User: The target is a DUF4224 domain-containing protein from Dyella sp.: MIHDALITADELAQVTGYDQDAALKRALTQAGIRWFPGKNGRPWTTISLINAAGGLKVLAQNDDGLYQGNIL

The starting antibody Fv, numbered sequentially along each chain: VH: QVQLQQPGAELVKPGASVKMSCKASGYTISKSGITWVKQRPGQGLEWIGDIFTEYDVINYNEKFKSKATLTVDTSSSTAYMQLRSLTSEDSAVYYCARLDTGKRGSGYAMDYWGQGTSVTVSS VL: DIVLTQSPVSLAVSLGQRATISCRASESVVNEFLKRLYWYQQKPGQAPKLLIYRVSNLESGIPARFSGSGSRTDFTLTIHPVEADDVATYYCQQGFVLPVTFGGGTKLEIK

Predicted starting complex, target first:
Amino acid sequence: MIHDALITADELAQVTGYDQDAALKRALTQAGIRWFPGKNGRPWTTISLINAAGGLKVLAQNDDGLYQGNIL
Amino acid sequence: QVQLQQPGAELVKPGASVKMSCKASGYTISKSGITWVKQRPGQGLEWIGDIFTEYDVINYNEKFKSKATLTVDTSSSTAYMQLRSLTSEDSAVYYCARLDTGKRGSGYAMDYWGQGTSVTVSS
Amino acid sequence: DIVLTQSPVSLAVSLGQRATISCRASESVVNEFLKRLYWYQQKPGQAPKLLIYRVSNLESGIPARFSGSGSRTDFTLTIHPVEADDVATYYCQQGFVLPVTFGGGTKLEIK
């Protein structure tokens, strides 16, 4: 069984531009991207979970077509 | 400075177990991932697994799932790997390395390595 | 599993010339927001050392004569100019899909 590579809160913040954990969690939830809290409550997810929701561009589409994420 | 200290060598008998340490200093072990890599003499690198203490996640290469157990003791800043049911195929150098967990956006870069523990399994 | 195939297995290069090392992945190790392809140098008796992260970014303390490039499945480590200190084995590594995998290595020698 293949386990998904983890994507950290810091990577997600860099890619999405949401630099506050609370805003990041709301954006992921609104985009239908499943995520999990770590020990300190910081969100993490996986490549497969993002793909299942339609990719990270779902966040850009939900933000009226304006996307400010960084390429990692 | 970031350092990962490993014991230099372990001599073990077939069928036994060995637990090796990886002591982290110069950073907070609970805020980064730790990974383990096997290298047999004259051969390439093989990923064993990793542990992300901040996220309470452990991943194993399926090949090593019945062979290796990974743990972290945050109070002593030490990661451990236990290998069980040792055979001659387990004779190798075992490295621990820090995973850059996202500050540089490098996720799975192994940016600092221990010097390796040489395990020799002999009858 | 993503297989990383390095070529050549070994090469000999004259001092001051260019060395080019290829890493081909069986599936993409990048997408629109992640690049999970890395390069390491390993000298005999030593642990590997990170050279390049995210395909093309030079790690702190690594000389500028090392560079990385590539896309999706085809990646290149370039050393120019080659110096005597560069005699080592070079590995690519992906972390895009578990299990994490390494290339088979490329041994660089001075001609």

None of these binders has been made or assayed, so all structures and binding effects are predictions.

What happens with phenylalanine in place of heavy Thr101 and serine in place of light Arg36?

Expert: This variant is predicted to be strongly deleterious. In the parent sequence, the backbone of Thr101 in CDR-H3 hydrogen-bonds to target Thr8, while Arg36 in CDR-L1 bonds to the target's Leu6 backbone and forms a salt bridge with Glu11. The variant has no reliable docked structure, and either mutation could be responsible.

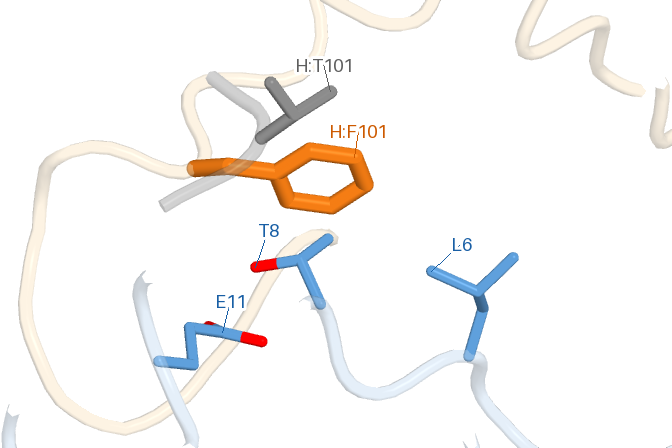
Phenylalanine replacing heavy Thr101 near target Leu6, Thr8 and Glu11, with the old side chain gray, the new orange and target residues blue. Throughout, dashed lines are the polar contacts of just the one model drawn; the description keeps to bonds found in a majority of the models.

User: And glutamate in place of light Phe33, with isoleucine in place of light Leu98?

Expert: The pair is predicted to be neutral, so the parent sequence stays. In CDR-L1, Phe33 lies against target Val15, Ile50 and Leu56 and makes a backbone bond to Leu72; glutamate keeps only Val15. In CDR-L3, isoleucine covers target His3, Asp4 and Ala5 as leucine does. Other backbone bonds disappear, but new packing by light Leu34 may compensate.

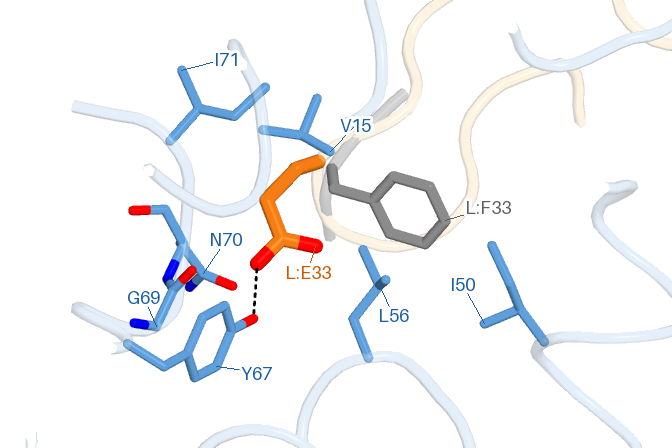
Glutamate replacing light Phe33 near target Val15, Ile50 and Leu56.

User: What about tyrosine in place of heavy Phe52?

Expert: That is predicted to be beneficial, and it becomes the parent sequence. Either ring in this CDR-H2 position rests on target Leu6, so the added hydroxyl may act indirectly. Heavy Asp56 gains a salt bridge to target Lys39 and heavy Tyr108 meets Leu6, although some light-chain contacts with target Leu72 go.

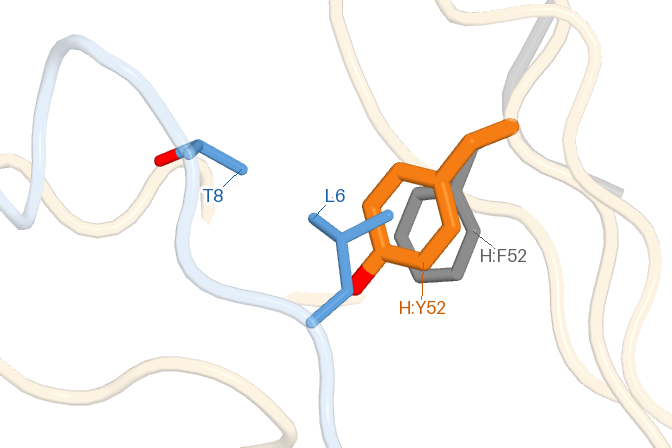
Tyrosine replacing heavy Phe52 near target Leu6 and Thr8.

User: Threonine in place of heavy Tyr108?

Expert: The mutation is predicted to be deleterious. This CDR-H3 tyrosine lies over target Ala5 and Leu6, whereas threonine makes no lasting contact, probably because it is too short.

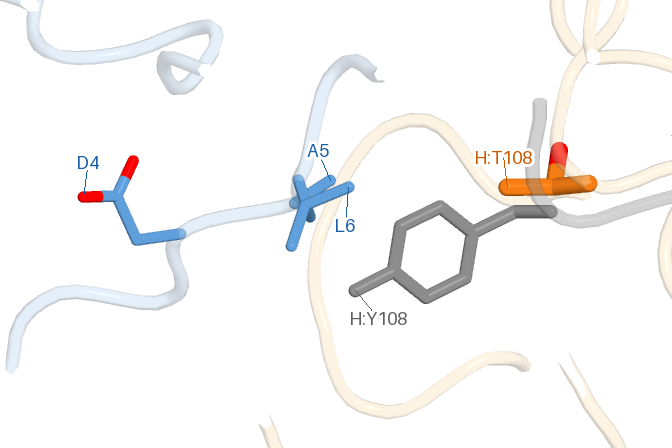
Threonine replacing heavy Tyr108 near target Asp4, Ala5 and Leu6.

User: How about histidine in place of heavy Lys103 and tyrosine in place of light Leu98?

Expert: Together they are predicted to be strongly deleterious. Lys103 in CDR-H3 sits against target Asp10, a suitable neighbor for a positive charge, and Leu98 against target His3 to Ala5. The variant cannot be placed dependably, leaving each mutation's share unknown.

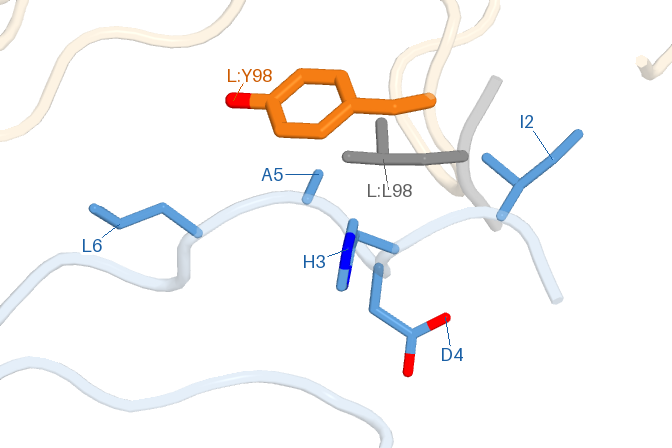
Tyrosine replacing light Leu98 beside target Ile2 to Leu6.

User: What of tryptophan in place of light Glu32 and lysine in place of light Arg36?

Expert: This CDR-L1 pair is predicted to be highly deleterious. Tryptophan trades glutamate's contact with target Lys57 for Leu56 and Ile71. Lysine keeps the salt bridge to target Glu11 but loses arginine's bond to the Leu6 backbone and its packing on Ile47. Charge alone may be insufficient at position 36, though the tryptophan could also contribute.

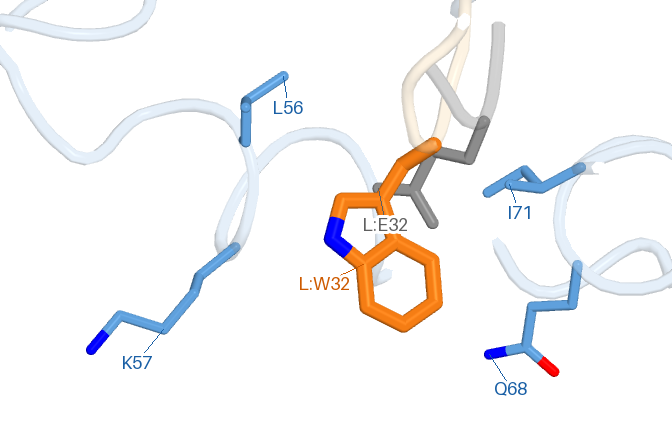
Tryptophan replacing light Glu32 near target Leu56, Lys57 and Ile71.

User: Arginine in place of heavy Gly105, with tyrosine in place of light Phe96?

Expert: The combination is predicted to be strongly deleterious. Gly105 in CDR-H3 grazes target Glu11 and Gln14, and Phe96 in CDR-L3 leans on target Ile47. No credible complex emerges. Arginine might crowd the loop, or the hydroxyl might suit Ile47 poorly.

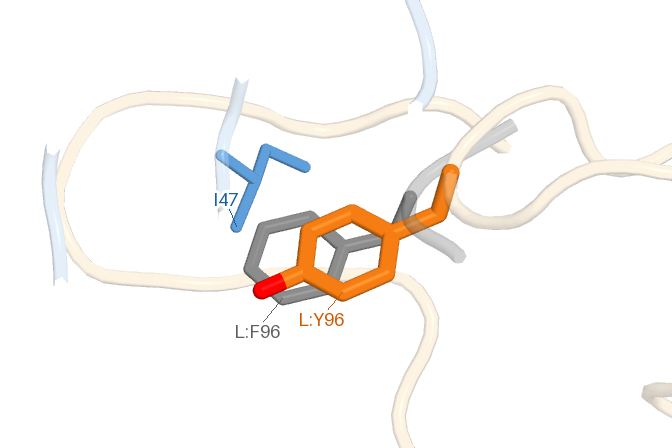
Tyrosine replacing light Phe96 near target Ile47.

User: And histidine in place of heavy Gly102?

Expert: It is predicted to be highly deleterious. This CDR-H3 glycine skims target Thr8, Asp10, Glu11 and Gln14; histidine only brushes Asp10. Heavy Thr101, Lys103 and Tyr108 also lose contacts, suggesting that the loop needs glycine's small size or flexibility.

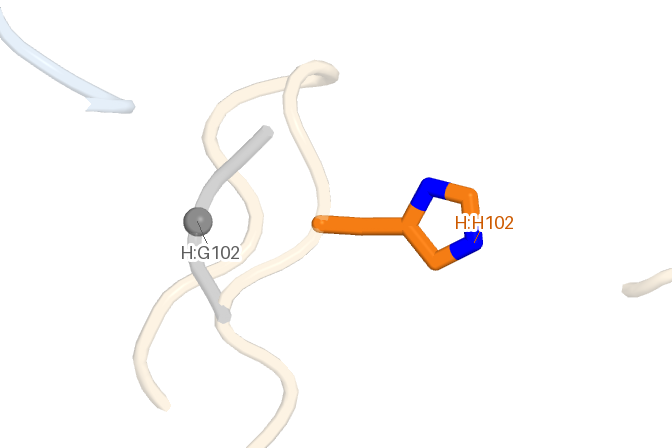
Histidine replacing heavy Gly102, with the old binder overlaid on the new pose.

User: What about histidine in place of light Leu98 and aspartate in place of light Pro99?

Expert: These CDR-L3 mutations are predicted to be strongly deleterious. Leu98 covers target His3 to Ala5, while Pro99 has no consistent contact but may shape the loop. The variant's binding mode is too uncertain to show which matters.

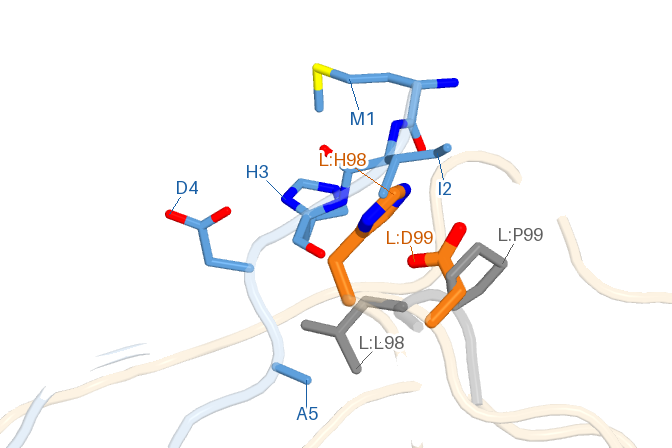
Histidine and aspartate replacing light Leu98 and Pro99 near target Met1 to Ala5, overlaid on the earlier pose.

User: Leucine in place of heavy Tyr55, plus histidine in place of heavy Gly102?

Expert: This is predicted to be severely deleterious. Tyr55 in CDR-H2 nestles among target Leu6, Thr8, Gly38 and Trp44 and hydrogen-bonds to the Ala9 backbone, which leucine's side chain cannot do. No trustworthy pose results, but His102 is very costly alone, so leucine's effect remains unclear.

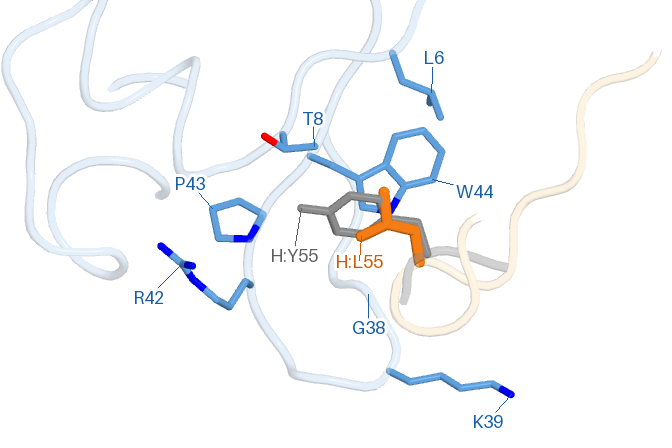
Leucine replacing heavy Tyr55 near target Leu6, Thr8 and Trp44.

User: Serine in place of heavy Gly105, with isoleucine in place of light Leu98?

Expert: The variant is predicted to be strongly deleterious. Where glycine only grazes the target, serine bonds to Gln14 and the Asp10 backbone, and isoleucine keeps leucine's contacts. However, heavy Thr101 loses target Thr8 and heavy Lys103 loses Asp10. Since Ile98 appeared in a neutral pair, a CDR-H3 shift caused by serine is plausible, though the contacts hardly explain so large a drop.

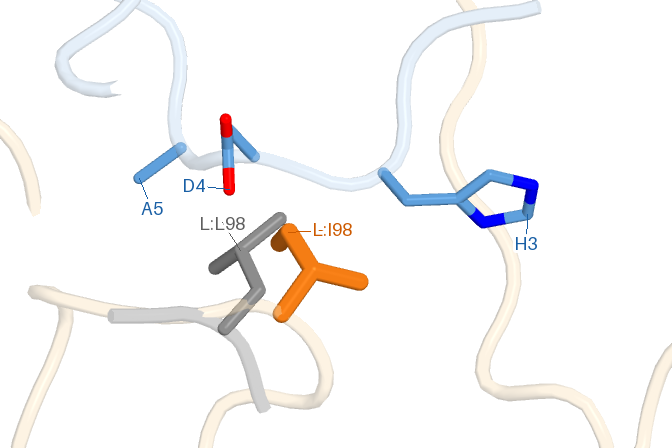
Isoleucine replacing light Leu98 near target His3, Asp4 and Ala5.

User: What does threonine in place of light Arg36 do?

Expert: On its own it is predicted to be highly deleterious. Arginine engages target Leu6, Glu11 and Ile47 at once, and with threonine the antibody finds no convincing position. A short, uncharged side chain presumably cannot span those partners.

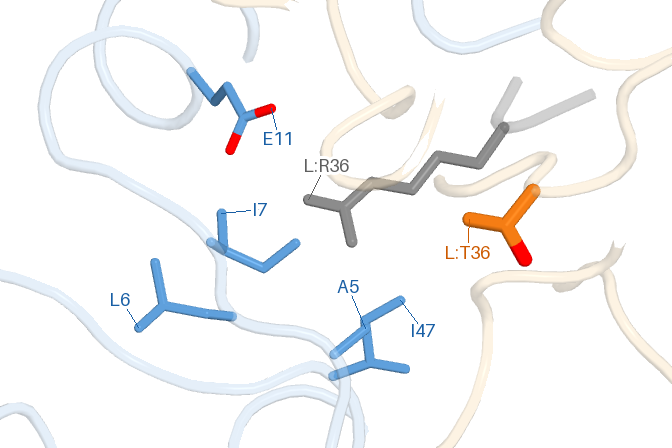
Threonine replacing light Arg36 near target Leu6, Glu11 and Ile47.

User: And valine in place of heavy Gly107, with tyrosine in place of light Phe33?

Expert: This pair is predicted to be beneficial, and both enter the parent sequence. In CDR-H3, glycine offers a backbone bond to target Glu11, whereas valine packs against Thr8 and Glu11. Phe33 touches just target Leu56 at this stage, while tyrosine also reaches Val15 and Ile50. Heavy Gly102 gains a backbone bond to Glu11. Fuller packing may explain the gain, but neither mutation can be credited alone.

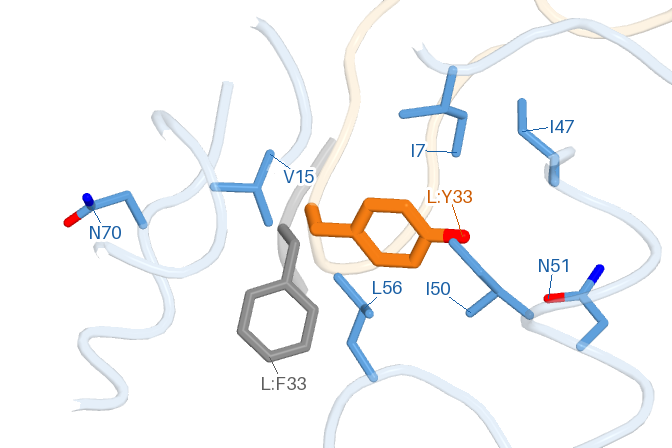
Tyrosine replacing light Phe33 near target Val15, Ile50 and Leu56.

User: Isoleucine in place of heavy Thr53 and arginine in place of heavy Asn59?

Expert: These CDR-H2 mutations are predicted to be beneficial and are carried forward. Isoleucine, like threonine, only brushes target Lys39. Asn59 has no stable partner, but the longer arginine hydrogen-bonds to the backbone of target Ile2, His3 and Asp4. Heavy Glu54 gains a salt bridge with target Arg42, though it also nears the like-charged Asp10. Arginine looks the likelier contributor, but no variant isolates it.

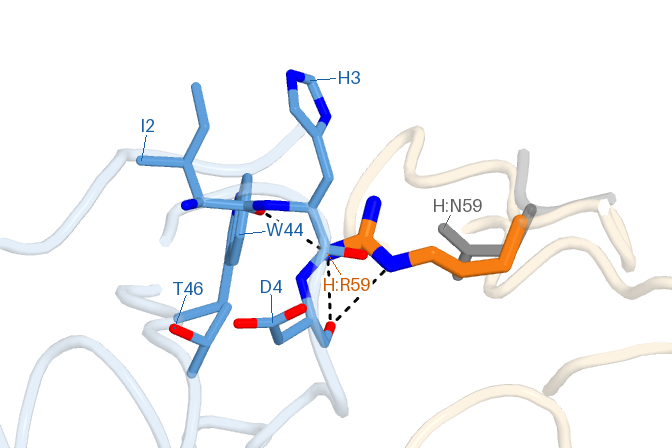
Arginine replacing heavy Asn59 near target Ile2, His3 and Asp4.

User: What about leucine in place of light Arg36?

Expert: Leucine is predicted to be strongly deleterious, and the parent sequence stands. Its side chain can supply neither the salt bridge to target Glu11 nor the bond to the Leu6 backbone, and no reliable complex forms in the model. Hydrophobic bulk seems no substitute for arginine's polar head.

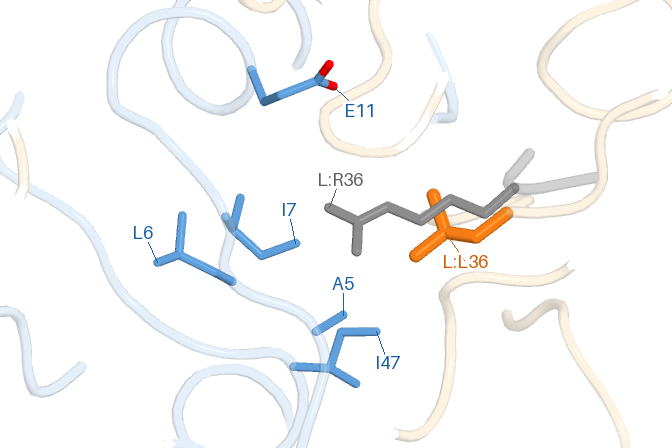
Leucine replacing light Arg36 near target Leu6, Glu11 and Ile47.

User: Which design comes out best?

Expert: The one with heavy Tyr52, Ile53, Arg59 and Val107 and light Tyr33, predicted to be far better than the start, with a confidently modelled interface: VH: QVQLQQPGAELVKPGASVKMSCKASGYTISKSGITWVKQRPGQGLEWIGDIYIEYDVIRYNEKFKSKATLTVDTSSSTAYMQLRSLTSEDSAVYYCARLDTGKRGSVYAMDYWGQGTSVTVSS VL: DIVLTQSPVSLAVSLGQRATISCRASESVVNEYLKRLYWYQQKPGQAPKLLIYRVSNLESGIPARFSGSGSRTDFTLTIHPVEADDVATYYCQQGFVLPVTFGGGTKLEIK

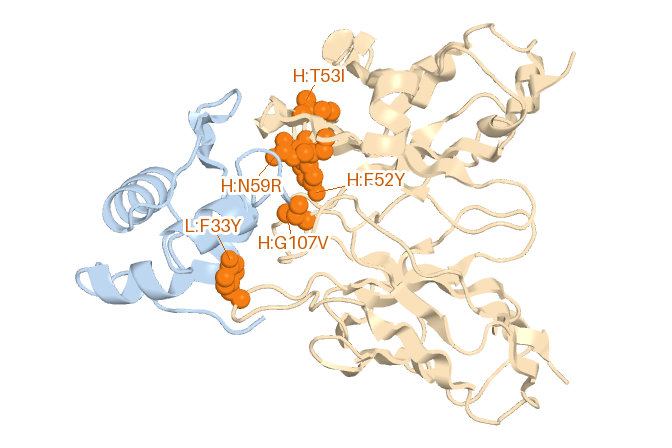
The final complex, with the target pale blue, the binder pale orange and mutated side chains as orange spheres.

User: What does this target want from a binder?

Expert: The predictions favor arginine at light 36, linking target Glu11 to the Leu6 backbone; every variant replacing it fares much worse. They also favor tyrosines at heavy 52 and 108 around target Leu6, and the best design retains heavy Tyr55 beside target Trp44 and light Phe96 on Ile47.

Paired mutations give less certain support for arginine at heavy 59 to reach the target's N-terminal backbone, valine at heavy 107 against Thr8 and Glu11, and tyrosine at light 33 over Val15, Ile50 and Leu56. Light 98 appears to suit a branched aliphatic side chain.

The predictions argue against shortening heavy Tyr108 or adding bulk at heavy Gly102. More tentatively, they disfavor replacing heavy Gly105, even where that adds hydrogen bonds, or putting a ring at light 98.